Mutating an antibody Fv against a DUF4180 protein

The target is a DUF4180 domain-containing protein from Saccharospirillum, and the sequence used here may be just one domain of it. The site is a mostly helical surface that mixes hydrophobic and polar side chains.

Target sequence: MKQHTQLASDLIGRAMEHGYLLLDETELPAEFFNLSTGLAGEVMQKFVNYQLPLAIVVRAPSDHGDRFAELVHEHQRHPMIRFFADAESANVWLDSSR

Starting antibody Fv: VH: EVQLQESGPGLVKPSETLSLTCTVSGFSLSEYDISWVRQPPGKGLEWLGVMLAGDYQAYNSVFKSRLTISKDNSKNQVSLKLSSVTAADTAVYYCARIDDDVDSFAYWGQGTLVTVSS VL: DIVLTQSPDSLAVSLGERATINCRASESVVLYGFHLEHWFQQKPGQPPKLLIYRKSNRASGIPDRFSGSGSRTDFTLTISSLQAEDVAVYYCHQNVIVPTTFGGGTKVEIK

Structure prediction before any mutation:
Amino acid sequence: MKQHTQLASDLIGRAMEHGYLLLDETELPAEFFNLSTGLAGEVMQKFVNYQLPLAIVVRAPSDHGDRFAELVHEHQRHPMIRFFADAESANVWLDSSR
Amino acid sequence: EVQLQESGPGLVKPSETLSLTCTVSGFSLSEYDISWVRQPPGKGLEWLGVMLAGDYQAYNSVFKSRLTISKDNSKNQVSLKLSSVTAADTAVYYCARIDDDVDSFAYWGQGTLVTVSS
Amino acid sequence: DIVLTQSPDSLAVSLGERATINCRASESVVLYGFHLEHWFQQKPGQPPKLLIYRKSNRASGIPDRFSGSGSRTDFTLTISSLQAEDVAVYYCHQNVIVPTTFGGGTKVEIK
């Protein structure tokens, strides 16, 4: 509970500083990718709440399980939160979202 | 015991700056977000902005050009300044704590009436 | 911005009878499985008081005659047996997207 709140708060703070956030999957704890923990939902809900673009680089979504891969698919055209195979494509989207 | 209390001048002249302070106790401003919400007499509730635990602010765009929210963790105070006020800014001003486990305002101050009049 | 439209604007109900207040949101109040709609009670001269959070959870100290229900855009506060102390203005609220917004209020009176 407190650990999840702290992560979401830290990420929002980073995003507020620049108006967006780009993350690599290695910057996130394993619990983020396990959707049953609720951590991903908490983080993403806050980014939507404050309307801050979030791009996450995930090289092979299916390596995190089928549920996570489905989340990635559902976010292909999401206005605020998207997943990318590499940082270059993530930055293209972030630049166009501003 | 969680408490919030608003304070400041009850009367402000048009074109001047409304300045209020929310003093909190029973919790740390480094752990909780504090919002300002106002209510014109006989009317509904209007969210103004938030001071995040992480020292960033978000503002309602309607007020963003006139509104500043700041805090002093050592004094347990969150401050509100609203510049260039008019009669439309007459309202009861509340500070309220956002609790993540309910995603809403679980604790409110008593409110303070600010009247904008010449 | 998410606009919340409450109905009715005022409601007169006999003691012991059911009061129902509706709120319609211009966009979904459900995000990533989180219900982000809430209800507040406000009596004259007092701050708003949280009644129901996240659709259907009663806040601490709230009697079980208060209940909430709803769907993606339409949600309801029900007072199953109105008591004299329930005379107040009731507001729906969303915390999905900033600015967080409130409905216009419903005044509940004894018939």

Binder residues are marked HC for the heavy chain or LC for the light chain, and are numbered sequentially along each chain rather than by an antibody scheme. Every structure and every effect on binding is computed, not measured. Each mutant is made from the best design so far, the incumbent, and compared with it.

Q: HC Asp100 in CDR-H3 forms a salt bridge with target Lys46, and LC Ile97 in CDR-L3 rests against target Val48 and Gln51. Following HC D100Q and LC I97L, how does binding compare with the starting design?

A: It is predicted to be comparable, so neither mutation is kept. HC Gln100 touches target Thr5 and Lys46 and hydrogen-bonds to Ser9, while LC Leu97 retains only target Val48. HC Asp103 now pairs with target Lys46, which may make up for the lost salt bridge.

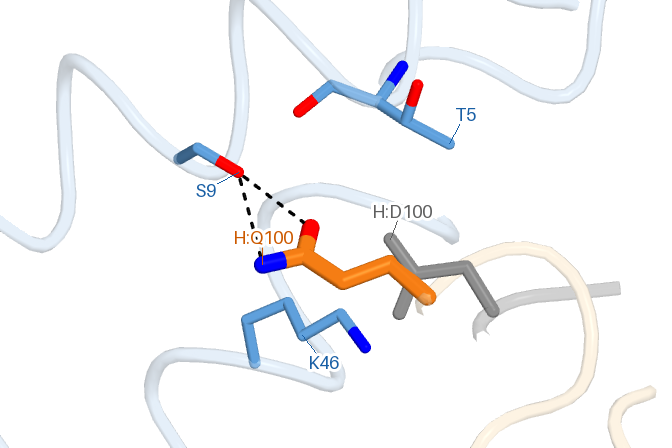
HC D100Q, with the old side chain in gray, the new one in orange, and target Thr5, Ser9 and Lys46 in blue. In every panel, a dashed line is a polar contact in that particular model; the text counts only contacts that most of the models share.

Q: LC Tyr32 in CDR-L1 lies against target Gly41, Met44, Gln45, His75 and Ile81, with a hydrogen bond to His75. Does LC Y32I, together with HC D100S at the salt bridge, loosen the binder's hold?

A: Yes, the predicted hold is far weaker, and the incumbent stays. No reliable bound arrangement emerges. Isoleucine lacks tyrosine's reach and hydroxyl, and serine lacks aspartate's charge, so either loss could matter.

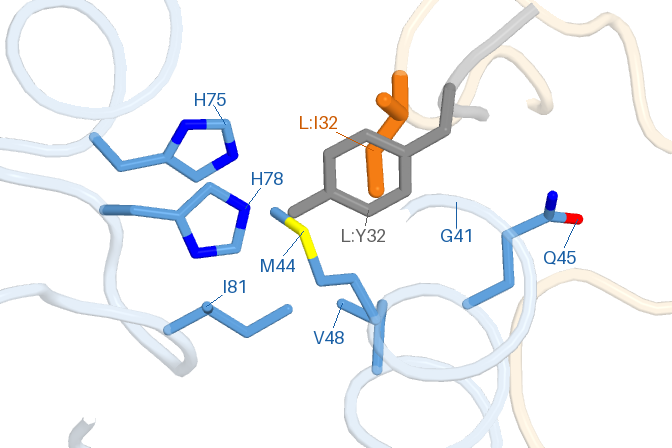
LC Y32I with target Gly41, Met44, Gln45, Val48, His75, His78 and Ile81.

Q: HC Asp33 in CDR-H1 grazes target Tyr50, while LC Ile97 contacts target Val48 and Gln51. Do HC D33A and LC I97V reduce affinity?

A: Yes, computed affinity falls sharply, and the mutant is dropped. The binder cannot be placed with confidence, so there are no contacts to explain the result. Both side chains shrink and one loses its charge, but their effects cannot be separated.

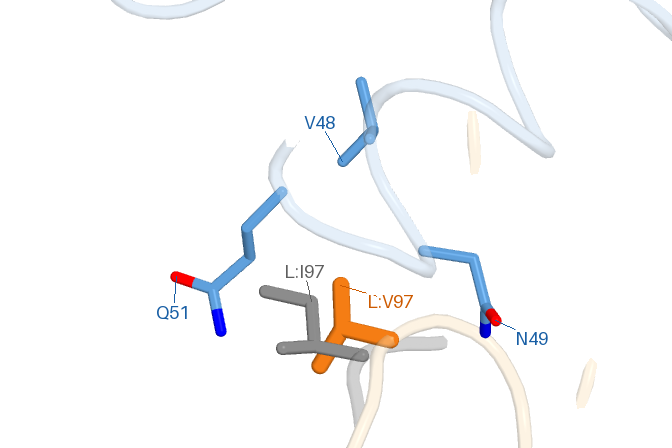
LC I97V, superimposed on the earlier design's pose, with target Val48, Asn49 and Gln51.

Q: HC Leu52 in CDR-H2 lightly brushes target Ile12, Met16 and Tyr50. After HC L52A, with LC I97T beside target Val48 and Gln51, how does binding compare?

A: Modelled binding is about the same, and the incumbent stands. LC Thr97 preserves the isoleucine's contacts, perhaps because it branches similarly. HC Ala52 only grazes target Tyr50, and HC Tyr56 trades its contact with target Glu17 for one with Tyr50.

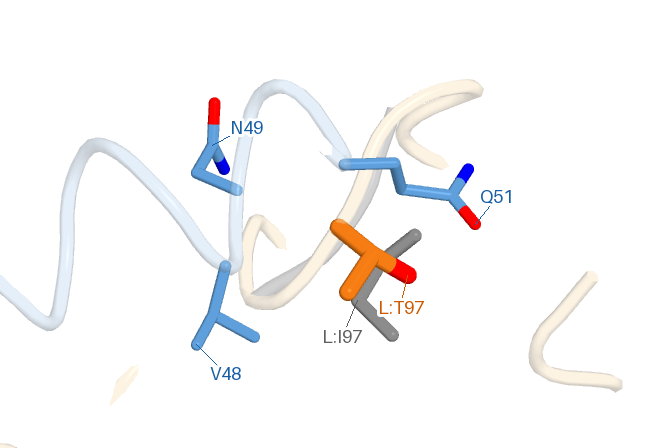
LC I97T with target Val48, Asn49 and Gln51.

Q: LC Y32Q replaces the ring lying among target Gly41, Met44, Gln45, His75 and Ile81. Does it weaken the hold?

A: Yes, the hold is predicted to weaken, so the tyrosine stays. LC Gln32 merely skims target His78, and the binder shifts. HC Asp33 gains bonds to target Ser9 and Lys46, but HC Asp100 loses its salt bridge and HC Tyr56 leaves target Met16. This single mutation suggests that the tyrosine seats the binder in a way a flexible polar side chain cannot.

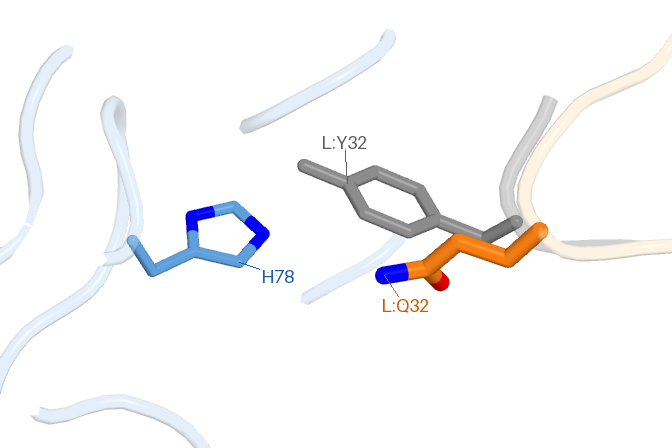
LC Y32Q, with the old binder superimposed on the new pose, near target His78.

Q: LC Val29 in CDR-L1 has no consistent contact with the target. Does LC V29L lower affinity?

A: No, predicted affinity seems steady, and the mutation is not kept. LC Leu29 also stays clear of the target, which probably explains the indifference, although HC Asp103 gains a hydrogen bond to target Gln45.

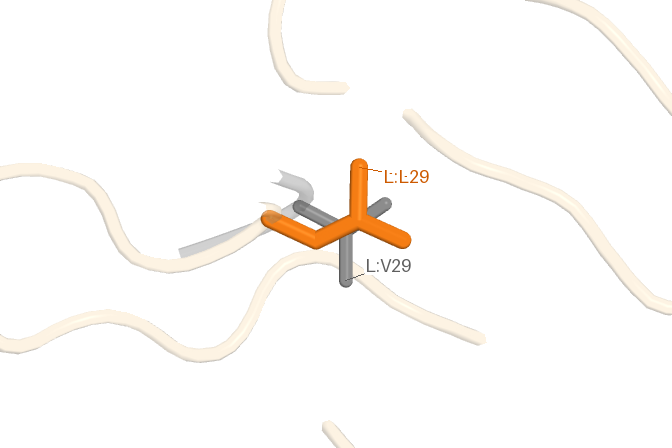
LC V29L, with no target residue near enough to draw.

Q: In CDR-L1, LC Phe34 covers target Gly41 and Glu42, and LC Leu36 meets target Gln45. How does binding compare after LC F34Y and LC L36F?

A: The mutant is predicted to bind worse and is set aside. LC Tyr34 has no lasting contact, LC Phe36 still meets target Gln45, and LC Tyr32 loses target Ile81. The extra bulk may disturb the loop, but the contacts do not settle the cause.

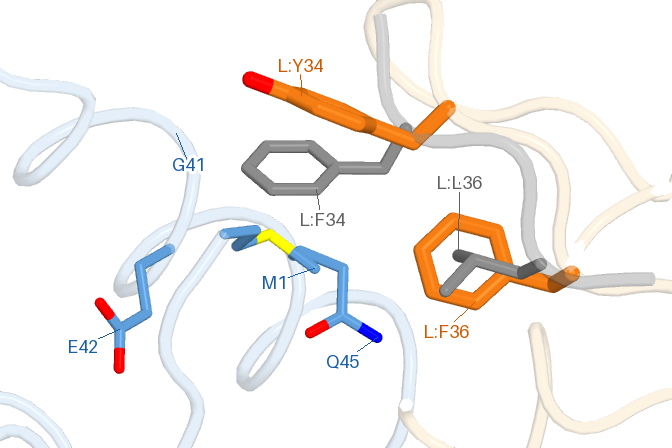
LC F34Y and LC L36F with target Met1, Gly41, Glu42 and Gln45.

Q: LC F34K swaps the ring over target Gly41 and Glu42 for a long, positively charged side chain. Does that loosen the hold?

A: No, the modelled hold becomes firmer, and this mutant is the new incumbent. LC Lys34 hydrogen-bonds to target Gln45. HC Asp33 gains a salt bridge to target Lys46, HC Val50 meets target Tyr50, and HC Tyr56 hydrogen-bonds to target Glu17, though LC Tyr32 loses target Ile81. A flexible hydrogen-bond donor probably suits this polar patch better than a ring does.

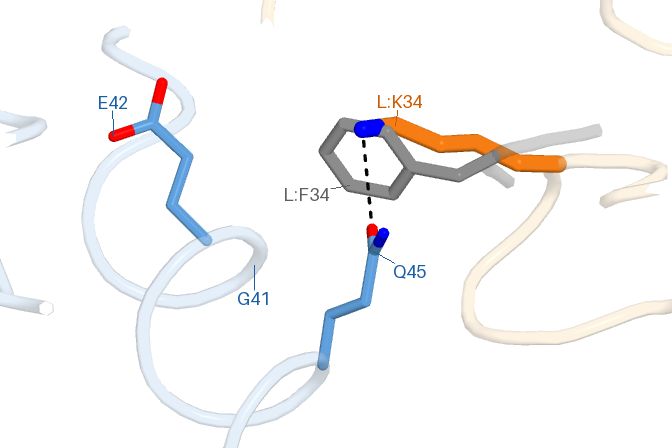
LC F34K with target Gly41, Glu42 and Gln45.

Q: HC Asp100 now hydrogen-bonds to target Thr5. LC Val98 in CDR-L3 bonds backbone to backbone with target Asn49 and leans on Tyr50. Do HC D100H and LC V98E reduce affinity?

A: Yes, computed affinity decreases, and neither is kept. Both new residues preserve those contacts, but HC Asp103 and LC Tyr32 lose target Gln45, and LC Ile97 loses target Val48. The cost may therefore lie in small adjustments across the interface.

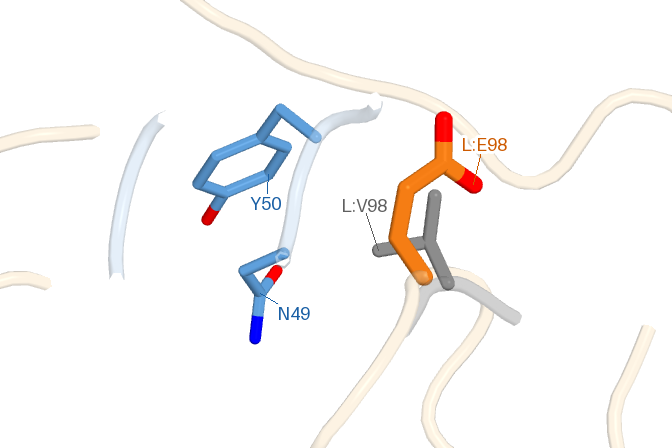
LC V98E with target Asn49 and Tyr50.

Q: LC Leu31 in CDR-L1 sits against target Gln45 and Val48. Following LC L31M, with HC D100H again replacing the partner of target Thr5, how does binding compare?

A: Predicted binding is worse, so the incumbent remains. LC Met31 keeps the leucine's contacts, while HC His100 hardly reaches target Thr5 and HC Asp103 again loses its bond to target Gln45. The histidine is a shared suspect in this mutant and the previous one, though neither tests it alone.

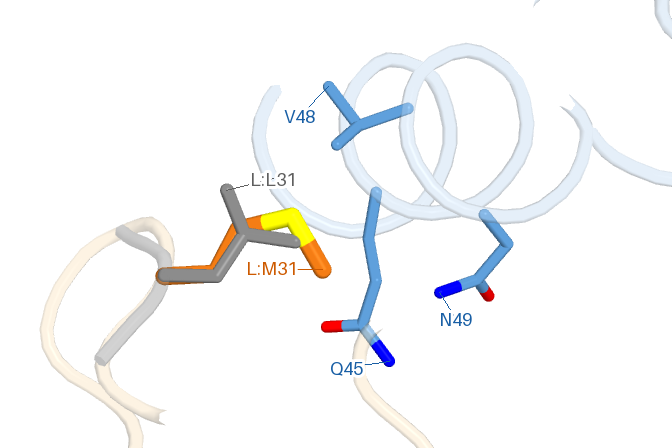
LC L31M with target Gln45, Val48 and Asn49.

Q: HC Glu31 in CDR-H1 grazes target Thr5. HC Tyr56 in CDR-H2 lies across target Gly13, Met16 and Glu17, hydrogen-bonding to the last. Do HC E31D and HC Y56G lower affinity?

A: No, modelled affinity seems unchanged, and the incumbent stays. HC Asp31 skims target Thr5 and Gln6, and HC Gly56 scarcely meets target Met16. HC Leu52 gains target Ile12, while LC Asn95 loses a backbone hydrogen bond to target Asn49. Despite its contacts, this tyrosine appears dispensable.

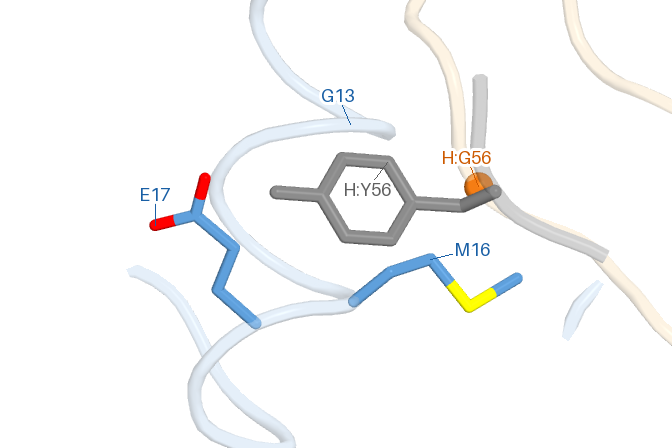
HC Y56G with target Gly13, Met16 and Glu17.

Q: HC Ala53 in CDR-H2 just reaches target Ser9, and LC Tyr32 contacts target Met44, Gln45 and His75. Do HC A53V and LC Y32K weaken the hold?

A: Yes, the computed hold is reduced, and both are discarded. HC Val53 presses against target Gln6 and Ser9, with a backbone hydrogen bond to Ser9, but LC Lys32 only brushes target Glu74 and His78. Packing is also lost at target Met16, Val48 and Tyr50. As with glutamine here, losing the ring plausibly outweighs the new contacts.

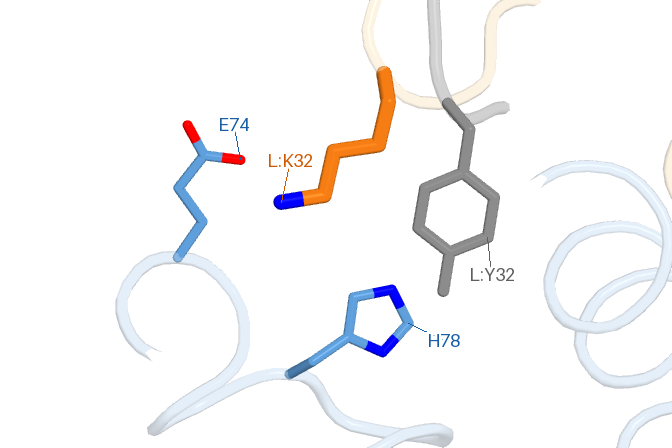
LC Y32K, with the old binder superimposed on the new pose, near target Glu74 and His78.

Q: HC Asp33 forms a salt bridge with target Lys46, and HC Val50 in CDR-H2 touches target Tyr50. Do HC D33M and HC V50F reduce affinity?

A: Yes, predicted affinity drops greatly, and the incumbent is retained. The complex has no dependable arrangement to inspect. Lost charge or crowding by the new ring could be responsible. The earlier mutant lacking HC Asp33 also fared very badly, but it too carried a second mutation.

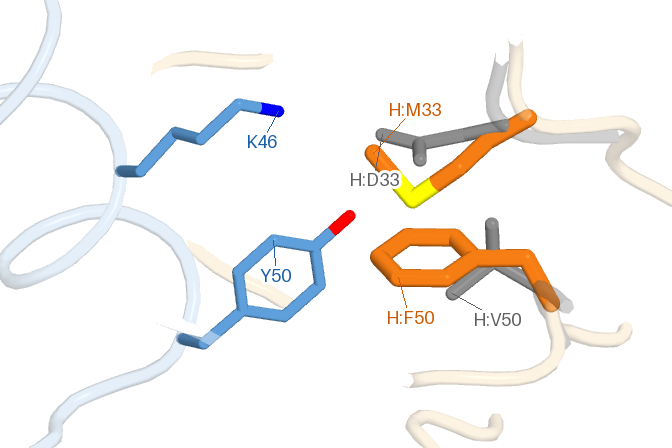
HC D33M and HC V50F, superimposed on the earlier design's pose, with target Lys46 and Tyr50.

Q: In CDR-H2, HC Tyr56 spans target Gly13, Met16 and Glu17, and HC Ala58 touches target Tyr50. How does binding compare after HC Y56G and HC A58I?

A: The mutant is predicted to bind better and becomes the incumbent. HC Gly56 only grazes target Met16, while HC Ile58 contacts both Met16 and Tyr50. HC Asp33 gains a hydrogen bond to target Tyr50 as HC Val50 loses touch with it. The larger aliphatic side chain may fill this hydrophobic patch better, although it may need the room left by the glycine.

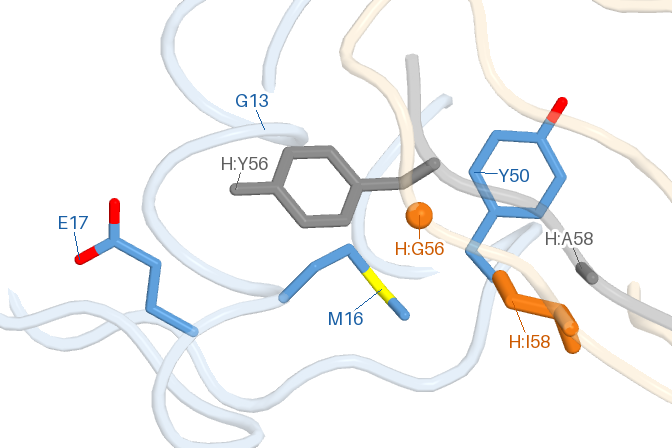
HC Y56G and HC A58I with target Gly13, Met16, Glu17 and Tyr50.

Q: HC Gly54 in CDR-H2 skims target Gly13, and LC Thr100 in CDR-L3 makes no regular contact. Do HC G54S and LC T100F loosen the hold?

A: No, the predicted hold tightens, and both are carried forward. HC Ser54 lightly touches target Ser9, Ile12 and Gly13. LC Phe100 reaches target Tyr50, and LC Val98 gains contact with target Gln51. Added aromatic packing is a plausible reason, but the gain belongs to the pair.

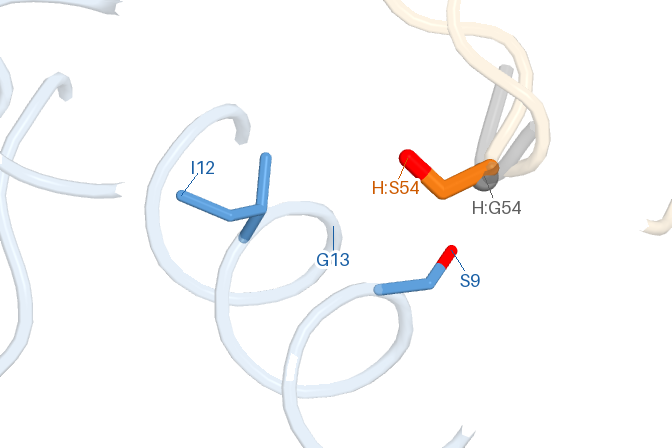
HC G54S with target Ser9, Ile12 and Gly13.

Q: HC Ser54 now brushes target Ser9, Ile12 and Gly13, and LC Phe100 rests on target Tyr50. Do HC S54Y and LC F100P lower affinity?

A: Yes, affinity is expected to fall, so the incumbent stays. HC Tyr54 hydrogen-bonds to target Gln6 and Asp10 and lies along Ser9, Asp10 and Gly13, but LC Pro100 has no stable contact. Losing the ring beside target Tyr50 may outweigh those additions, or either new residue may strain its loop.

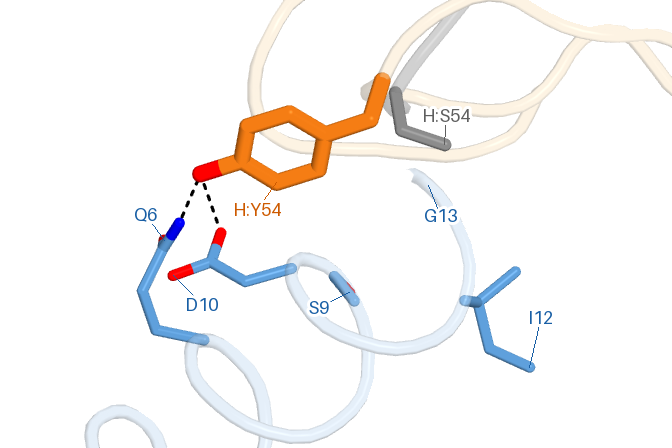
HC S54Y with target Gln6, Ser9, Asp10, Ile12 and Gly13.

Q: In CDR-H2, HC Ala53 just reaches target Ser9, and HC Gln57 grazes target Met16. Following HC A53S and HC Q57N, how does binding compare?

A: Computed binding is comparable, and neither is adopted. HC Ser53 hydrogen-bonds to target Ser9, and HC Asn57 still grazes target Met16. The new bond may do little more than replace one with water.

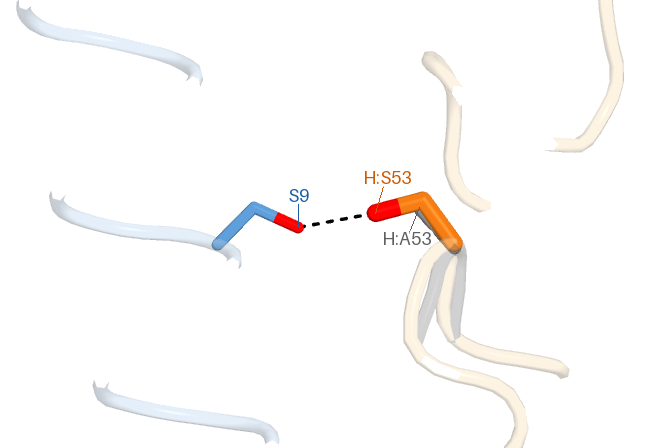
HC A53S with target Ser9.

Q: HC Gln57 lies at the fringe of target Met16, and LC Glu37 in CDR-L1 has no persistent contact. Do HC Q57P and LC E37L weaken the hold?

A: No, the modelled hold is about the same, and the incumbent remains. HC Pro57 still skims target Met16 and LC Leu37 stays off the target, so both positions are probably peripheral to binding.

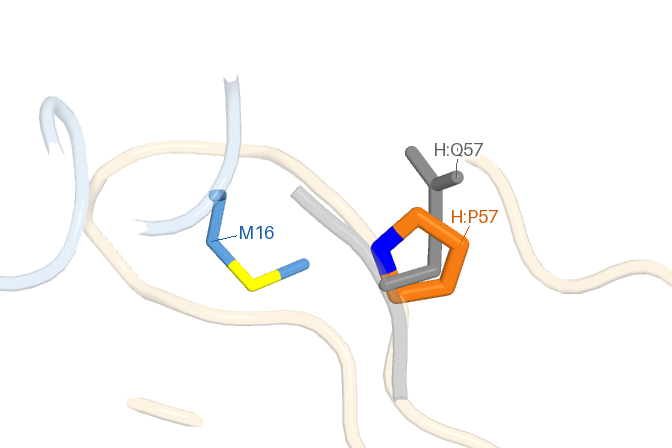
HC Q57P with target Met16.

The best design overall carries HC G54S, Y56G and A58I with LC F34K and T100F. It is predicted to bind far better than the starting Fv, and its interface is modelled with confidence.

Final sequence: VH: EVQLQESGPGLVKPSETLSLTCTVSGFSLSEYDISWVRQPPGKGLEWLGVMLASDGQIYNSVFKSRLTISKDNSKNQVSLKLSSVTAADTAVYYCARIDDDVDSFAYWGQGTLVTVSS VL: DIVLTQSPDSLAVSLGERATINCRASESVVLYGKHLEHWFQQKPGQPPKLLIYRKSNRASGIPDRFSGSGSRTDFTLTISSLQAEDVAVYYCHQNVIVPFTFGGGTKVEIK

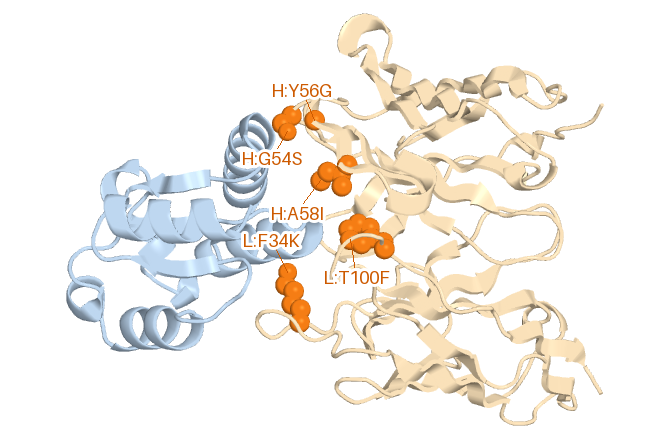
The whole final complex, with the target in pale blue, the binder in pale orange, and side chains that differ from the start as orange spheres.

The predictions favor a binder that keeps LC Tyr32 against target Met44, Gln45 and His75, where it offers both a ring and a hydrogen bond. Around target Gln45, they favor a flexible donor, LC Lys34, alongside HC Asp103 and the aliphatic LC Leu31 and Leu36. LC Asn95, Val96 and Val98 hold target Asn49 through backbone hydrogen bonds, while LC Ile97 covers target Val48 and Gln51.

At target Met16 and Tyr50, the favored designs supply hydrophobic packing from HC Leu52 and Ile58, with LC Phe100 adding a ring against target Tyr50 and small residues at HC positions 54 and 56. They also retain HC Asp33, bonded to target Tyr50, and HC Asp100, bonded to target Thr5 and Lys46, although one mutant tolerates glutamine at HC position 100.

The clearest thing to avoid is replacing LC Tyr32. With less certainty, because the mutations came in pairs, the predictions also argue against removing HC Asp33, placing histidine or serine at HC position 100, adding aromatic bulk at LC positions 34 and 36, or trading LC Phe100 for proline.